# Side-chain swaps in a nanobody against a DUF2750 protein

The target was a DUF2750 domain-containing protein from Thermomonosporaceae.

Target sequence: MTDLPQVHPTRRVRTPTGEIIQVDVGMADLVQALWAKGYTTLMCCQDAGEAIRGGATRIPPERWERYAAFYDGFAWLTMPVADMQRLVALTADLAEGNGWAPNIRIRPTGPTEFASLHFPARQIDEVIRRLDV

Starting nanobody, numbered sequentially: QVQLQESGGGLVQPGGSLRLSCAASGRFYGTDAVSWFRQAPGKEREFVATAKWYGDSAFYADSVQGRFTVSRDNAKNTVYLQMNSLKPEDTAVYYCAIEDMNFFDDDEIYWGQGTQVTVSS

This is the structural model for those sequences.
């Protein structure tokens, strides 16, 4: 299995099942807040555009410039579809007016469906605050 | 599955304008982007423009920046490419595409059938 380069600094965090994993430092508080509220997360990235430019992607290099431009300044995460629907409902008003782009991908890939979301990295703290209520 | 149909191509003089339409039907995902590509005779298909299906950002190839604009009408599931200040070099078959902009894994690109644009004196 080919490892992708690490583009962002990470820190160690403990999952609800006790596993220690590496998480982008810019996402660590958010994923822990999500876990504390019963969400499951699978993958996350604090800036998907920077990750693409650094080669932390399986996208062919000829696509990197436009895909990076699409994702510049956007955090990214994946979770089960039901959890994503809960998160989107909690954050629905953040899409209005300024910079939130609730692009939820739901892909049926066998018995478990997973969704991805990208949203402006500058809104990470606001999402955390929404989880605290 | 997604189905795409382009329209609006034709013959236009240099300096003229055209608007291409791309009607989409079927299932698509929230991270999808609408993209335009073109292919001139004897050349590889090249990127023209992309825009998020949801949101306001768009990205353009250098050769069309400032002349072409992507827009969409989500109520009609239709994407537009407004092409202004056309040059003979813009002559090509234009394709719309729905790209799953999944930054991490391989994804599918759903292609339309193409529409011919000819810019000629």
């Amino acid at each position: 299995m080919t490892d992708l380069p690490q583009v962002h600094p990470t820190r160690r965090v403990r999952t609800p099942t006790g596993e220690i994993i590496q998480v982008d430092v810019g996402m660590a508080d958010l994923v822990q807040a999500l876990w504390a509220k019963g969400y499951t997360t699978l993958m996350c990235c604090q800036d998907a555009g920077e990750a693409i430019r650094g080669g932390a992607t399986r996208i062919p290099p000829e696509r990197w410039e436009r895909y990076a431009a699409f994702y510049d300044g956007f955090a990214w995460l994946t979770m089960p579809v039901a959890d994503m629907q809960r998160l989107v409902a909690l954050t629905a008003d953040l899409a209005e007016g300024n910079g939130w782009a609730p692009n939820i991908r739901i892909r049926p890939t066998g018995p478990t469906e997973f969704a991805s979301l990208h949203f402006p990295a500058r809104q990470i703290d606001e999402v955390i605050r929404r989880l605290d209520v | 599955q997604v189905q795409l149909q382009e329209s609006g191509g034709g013959l236009v003089q240099p300096g003229g304008s055209l608007r291409l339409s791309c009607a989409a039907s079927g299932r698509f995902y929230g991270t999808d982007a609408v993209s335009w590509f073109r292919q001139a005779p004897g050349k590889e298909r090249e990127f023209v423009a992309t825009a998020k299906w949801y949101g306001d950002s768009a990205f353009y190839a250098d050769s069309v920046q400032g002349r072409f604009t992507v827009s969409r009408d989500n109520a009609k599931n239709t994407v537009y490419l407004q092409m202004n200040s056309l040059k003979p070099e813009d002559t090509a078959v234009y394709y719309c595409a729905i790209e799953d902009m999944n930054f991490f894994d391989d994804d599918e690109i759903y292609w339309g059938q193409g529409t011919q644009v000819t810019v000629s004196s």

All structures and outcomes here were computed, and none was measured.

## 1. E108P

Binder E108, in CDR3, had no stable contact with the target. When E108P was introduced, predicted binding improved. Proline made no stable contact either, but binder F103 gained target A51 and binder F104 gained target R58, while binder Y29 left target R105. Proline may have stiffened the loop. The variant became the parent sequence.

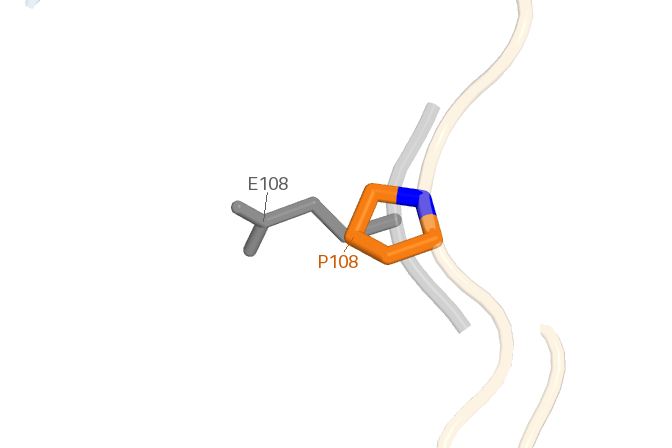
E108P, with no target residue near enough to draw; close-ups show old side chains gray, new ones orange and target residues blue. Throughout, dashed lines are the polar contacts of just the one model drawn; the text goes by what most predictions agree on, which may be fewer bonds.

## 2. K52D

In CDR2, K52 lay against target F70 and hydrogen-bonded to its backbone. Relative to the parent sequence, predicted binding deteriorated with K52D. Aspartate still touched F70 but lost the bond, probably because a short carboxylate cannot donate to a backbone carbonyl. Lysine stayed.

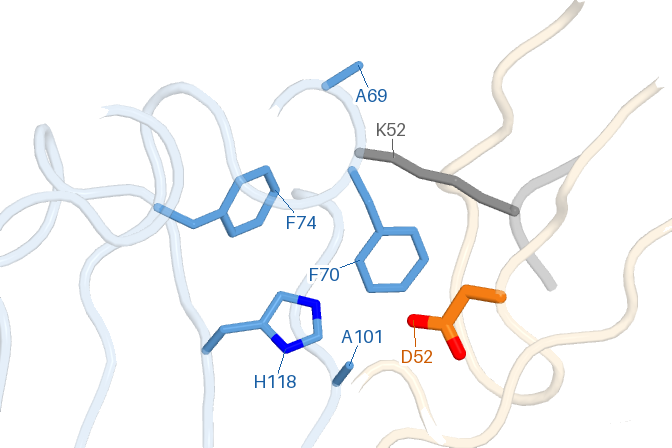
K52D beside target A69, F70 and H118.

## 3. Y29F, Y54S, E99R and M101I

Binder Y29 touched target I104, and binder Y54 touched target A101. In CDR3, E99 formed a salt bridge with target R66 and a hydrogen bond with Y67, while M101 rested against target Y67 and F70. The predicted effect of Y29F, Y54S, E99R and M101I was a large reduction in binding. No reliable pose emerged, and the set was dropped. Placing arginine opposite target R66 was a plausible cause, though not an isolated one.

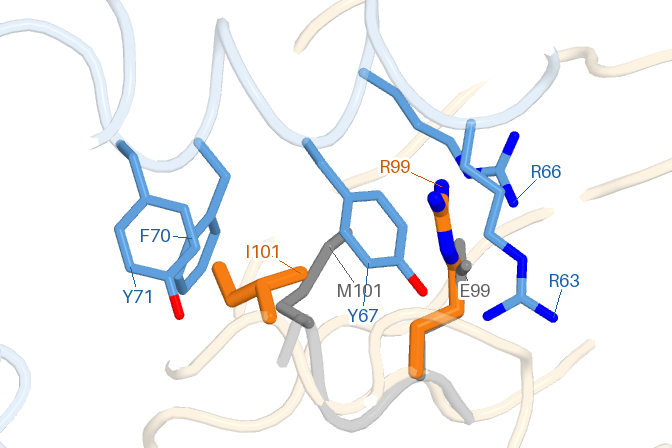
M101I and E99R laid onto the parent pose, near target R66, Y67 and F70.

## 4. Y29H, E99D, F103N and F104Y

Alongside binder Y29 and E99, this trial changed two CDR3 phenylalanines. F103 filled a pocket of target C45, A48, A51, I52, Y71 and W76, and F104 met target L4, M43 and R58. With Y29H, E99D, F103N and F104Y, the binder was predicted to hold the target far less firmly. The complex could not be modelled with confidence, and the swaps were discarded. A polar asparagine in the hydrophobic pocket and a shorter acid at 99 may both have contributed.

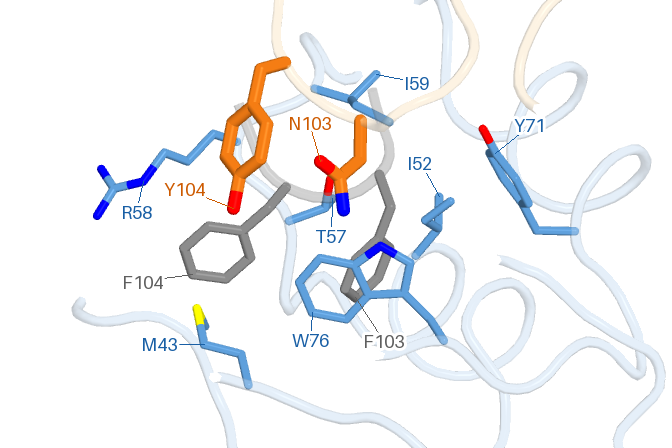
F103N and F104Y among target M43, I52, R58, Y71 and W76.

## 5. D32W and D107L

D32, in CDR1, touched target F70 and hydrogen-bonded to N103. D107, in CDR3, formed salt bridges with target R105 and R107 and a backbone hydrogen bond with R63. When D32W and D107L were introduced, predicted binding was about unchanged. Tryptophan found no lasting partner, and leucine kept only the backbone bond, suggesting that the lost contacts mattered little. Neither swap was retained.

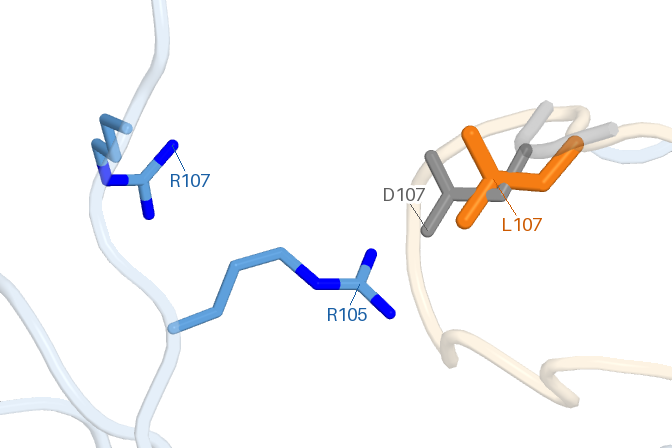
D107L near target R105 and R107.

## 6. M101W

Binder M101 contacted target Y67 and F70, and its backbone hydrogen-bonded to Y71. Against the parent sequence, modelled binding declined with M101W. Tryptophan preserved these contacts and added a hydrogen bond to Y67, so the contacts did not explain the decline. Flexible methionine, which was kept, may fit more easily among the aromatic rings.

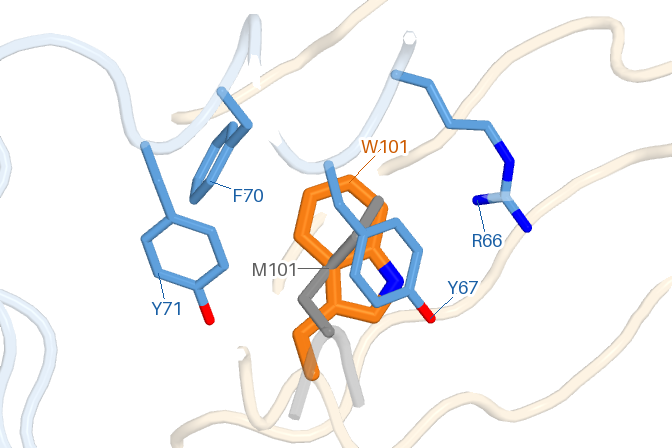
M101W beside target Y67, F70 and Y71.

## 7. M101F and F104D

Binder M101 sat against target Y67 and F70, while binder F104 touched target L4, M43 and R58 and paired backbones with R58. The prediction for M101F with F104D was reduced binding. F101 moved toward target A48, I52, I59 and H118, losing F70 and the bond to Y71. D104 kept only a backbone bond to R58, and binder D105 lost its salt bridge to that arginine. Either the displaced ring or the lost hydrophobic contact could have been responsible, and the pair was dropped.

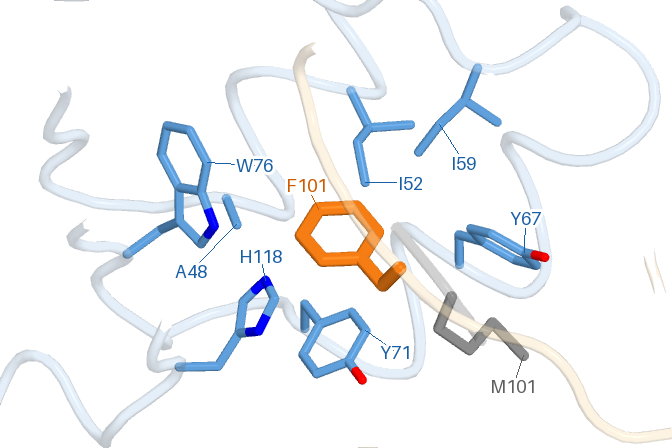
M101F among target A48, I52, I59, Y67, Y71 and H118.

## 8. D107T

This trial changed only binder D107, the salt-bridge partner of target R105 and R107. With D107T, the binder was expected to hold the target about as firmly. Threonine lost both bridges but kept the backbone bond to target R63, again suggesting that the charge was dispensable. The parent sequence stood.

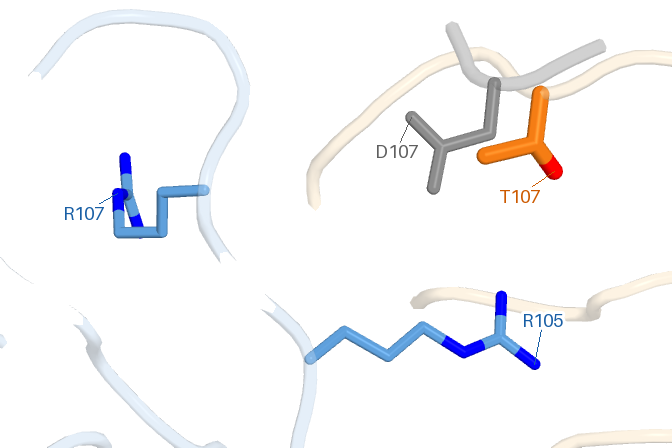
D107T near target R105 and R107.

## 9. G30D and F103P

The backbone of G30, in CDR1, hydrogen-bonded to target N103, and binder F103 occupied the hydrophobic pocket. When G30D and F103P were introduced, the computed result was stronger binding. D30 only grazed target I104. P103 retained target A48, I52, Y71 and W76 and a backbone bond to T57. It gave up C45 and A51, which binder F104 took over while leaving target L4 and the R58 side chain. Proline may have fixed the loop and made room for its neighbour, although its effect was not separated from G30D. Both were carried forward.

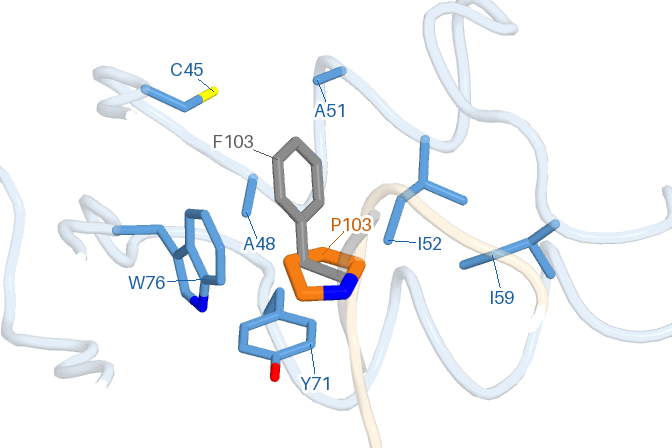
F103P among target C45, A48, A51, I52, Y71 and W76.

## 10. K52Y

In the new parent sequence, binder K52 touched target F70 and hydrogen-bonded to H118. Relative to that design, predicted binding improved with K52Y. Tyrosine lay against F70 and hydrogen-bonded to the backbone of target R66. It probably suited this helix by combining an aromatic face with a hydroxyl donor, and it was adopted.

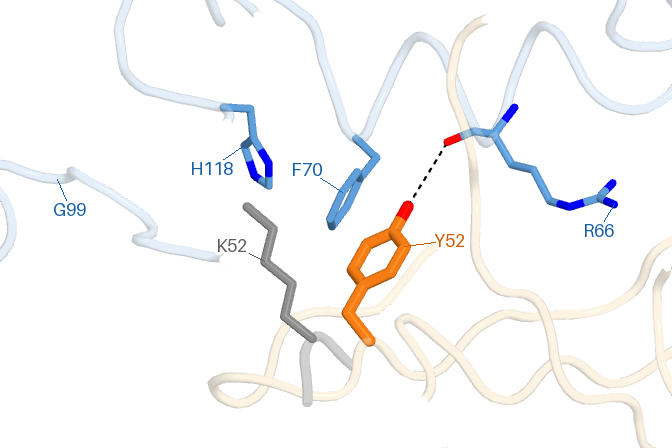
K52Y beside target R66, F70 and H118.

## 11. D32E, Y54E, D100G and D105E

Binder D32 now formed a salt bridge with target R105, which binder D100 only brushed. Binder Y54 contacted target F70 and A101, and binder D105 bridged to target R58. The predicted effect of D32E, Y54E, D100G and D105E was enhanced binding. Both salt bridges disappeared and the three glutamates made little or no contact, but the G100 backbone hydrogen-bonded to target R105. Glycine may have permitted a closer approach, though no swap could be credited alone. All four entered the parent sequence.

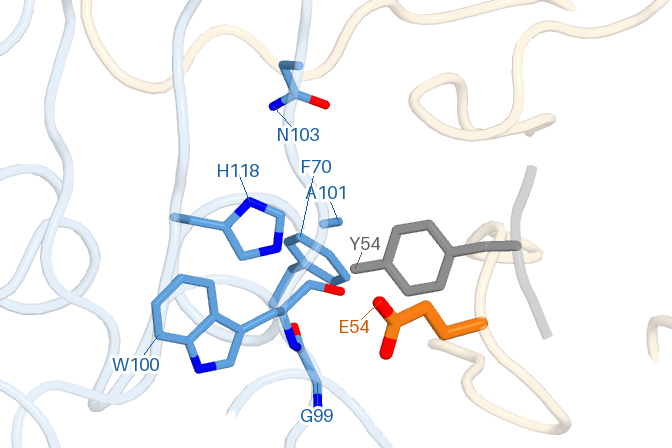
Y54E near target F70, A101 and N103.

## 12. F59P and D106P

Framework-adjacent F59, in CDR2, covered target E65, R66 and A69. D106, in CDR3, touched target P60 and formed a salt bridge with R63. With F59P and D106P, the binder was predicted to grip the target much less firmly. P59 reached only R66, and P106 lay along target R58, I59 and P60 without the bridge. Lost helix coverage, lost charge pairing or backbone strain could each have contributed. The pair was rejected.

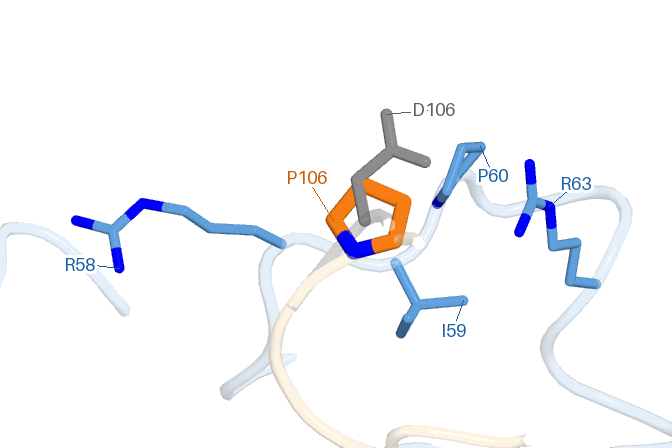
D106P beside target R58, I59, P60 and R63.

## 13. E99L and D107E

Binder E99 engaged target R66 and Y67, while binder D107 now made only its backbone bond to target R63. When E99L and D107E were introduced, predicted binding was greatly impaired. Leucine made no stable contact and the pose shifted: binder F47 left target R66, and binder Y52 moved from target R66 and F70 to R63. E107 reached target R105 and F114. Since position 107 had tolerated other swaps, losing E99 was the likelier cause. Neither swap was kept.

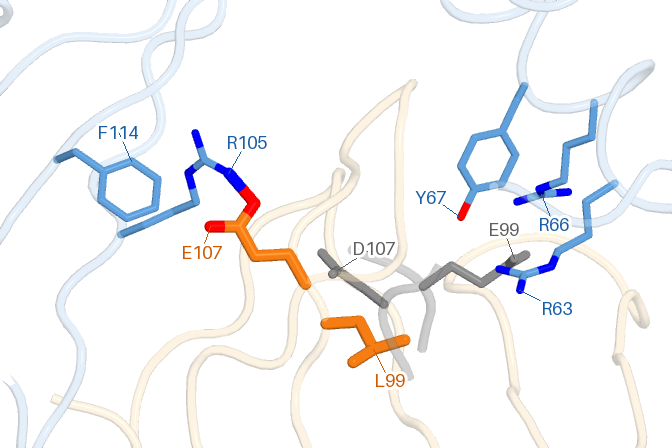
D107E and E99L with target R63, R66, Y67, R105 and F114.

## 14. Y52F and F104Y

Binder Y52 bonded to the backbone of target R66, and binder F104 nestled among target M43, C45, A48, A51 and W76. Compared with the parent sequence, computed binding deteriorated with Y52F and F104Y. F52 kept target F70 but lost the hydrogen bond, while binder Y104 and P103 both lost target A48. One hydroxyl was thus removed from a bonding partner and another added to a nonpolar site, and either may have been costly. Both swaps were dropped.

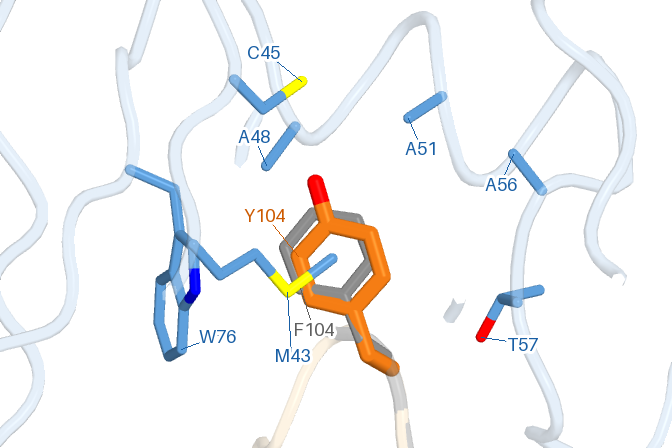
F104Y among target M43, C45, A48, A51 and W76.

## 15. E54S

Binder E54, in CDR2, made only glancing contact with target A101. E54S was predicted to do little to binding. Serine had no persistent contact, consistent with a peripheral position, and glutamate remained.

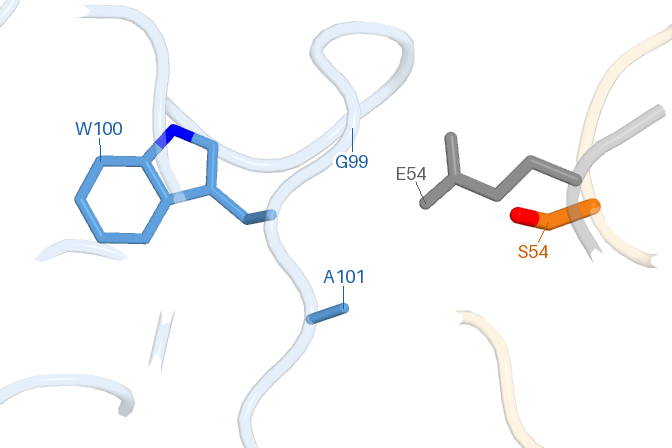
E54S near target G99, W100 and A101.

## 16. P103F and E105D

Binder P103 sat in the pocket, and binder E105 skimmed target R58 and I59. With P103F and E105D, both reversions, the binder was predicted to hold the target far less firmly. D105 regained its salt bridge to R58. F103 reclaimed target C45 and A51, while binder F104 lost these and A48. The two rings apparently competed for one pocket, although the swaps were not tested separately. The parent sequence was kept.

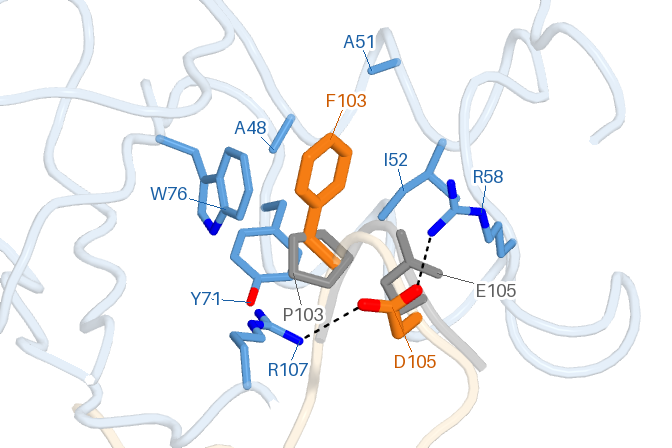
P103F and E105D with target A48, A51, I52, R58, Y71 and W76.

## 17. P103V

Binder P103 contacted target A48, I52, Y71 and W76, with a backbone bond to T57. When P103V was introduced, predicted binding weakened. Valine reproduced those contacts, but binder F104 lost target A48 and A51. Proline, which stayed, therefore probably helped by shaping the loop and seating its neighbour.

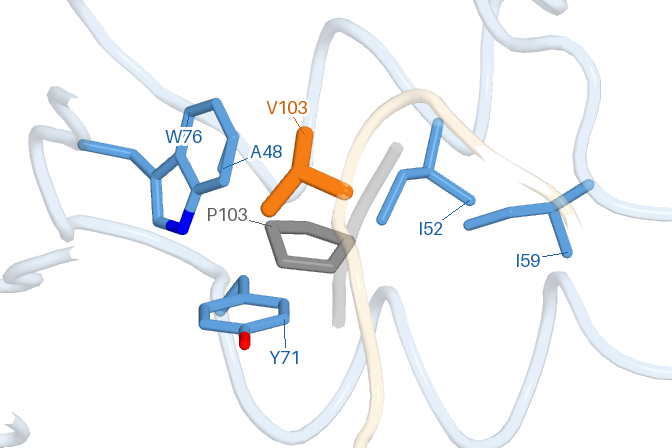
P103V among target A48, I52, Y71 and W76.

## 18. E99F

Binder E99 still paired with target R66 and hydrogen-bonded to Y67. Relative to the parent sequence, predicted binding fell sharply with E99F. No dependable pose was found, and the swap was discarded. Phenylalanine can make neither polar interaction, and this single swap supported the inference that E99 anchored the interface.

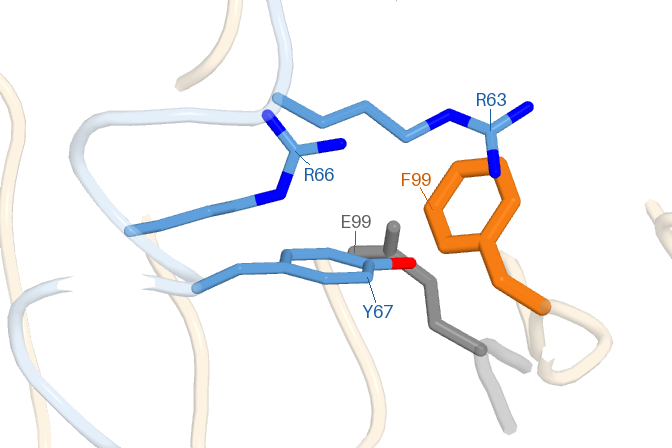
E99F laid onto the parent pose, near target R63, R66 and Y67.

## Final design and target preferences

The best design came from trial 11 and carried G30D, D32E, K52Y, Y54E, D100G, F103P, D105E and E108P. It had a confidently modelled interface and was predicted to bind far better than the starting nanobody.

Final sequence: QVQLQESGGGLVQPGGSLRLSCAASGRFYDTEAVSWFRQAPGKEREFVATAYWEGDSAFYADSVQGRFTVSRDNAKNTVYLQMNSLKPEDTAVYYCAIEGMNPFEDDPIYWGQGTQVTVSS

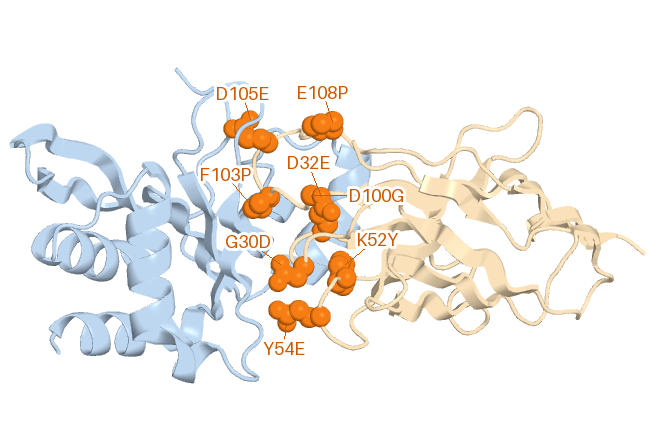
The final complex, with the target pale blue, the binder pale orange and side chains that differ from the start as orange spheres.

The predictions favored glutamate at binder position 99, facing target R66 and Y67; every variant without it fared far worse. Along the same helix they favored tyrosine at 52, flexible methionine at 101 and, less certainly, phenylalanine at 59. The target's hydrophobic pocket was best served by proline at 103 beside phenylalanine at 104, with backbone bonds to target T57 and R58. Proline at 108 was also favored, as were glycine at 100 and aspartate at 106, though the last two were tested only in combinations.

The predictions argued against aspartate at 52, large aromatics at 101, phenylalanine or valine at 103 and, from combined swaps, polar groups at 103 or 104. Binder positions 32, 54 and 107 appeared tolerant, and salt bridges to target R58, R105 and R107 seemed to matter much less than the one to R66.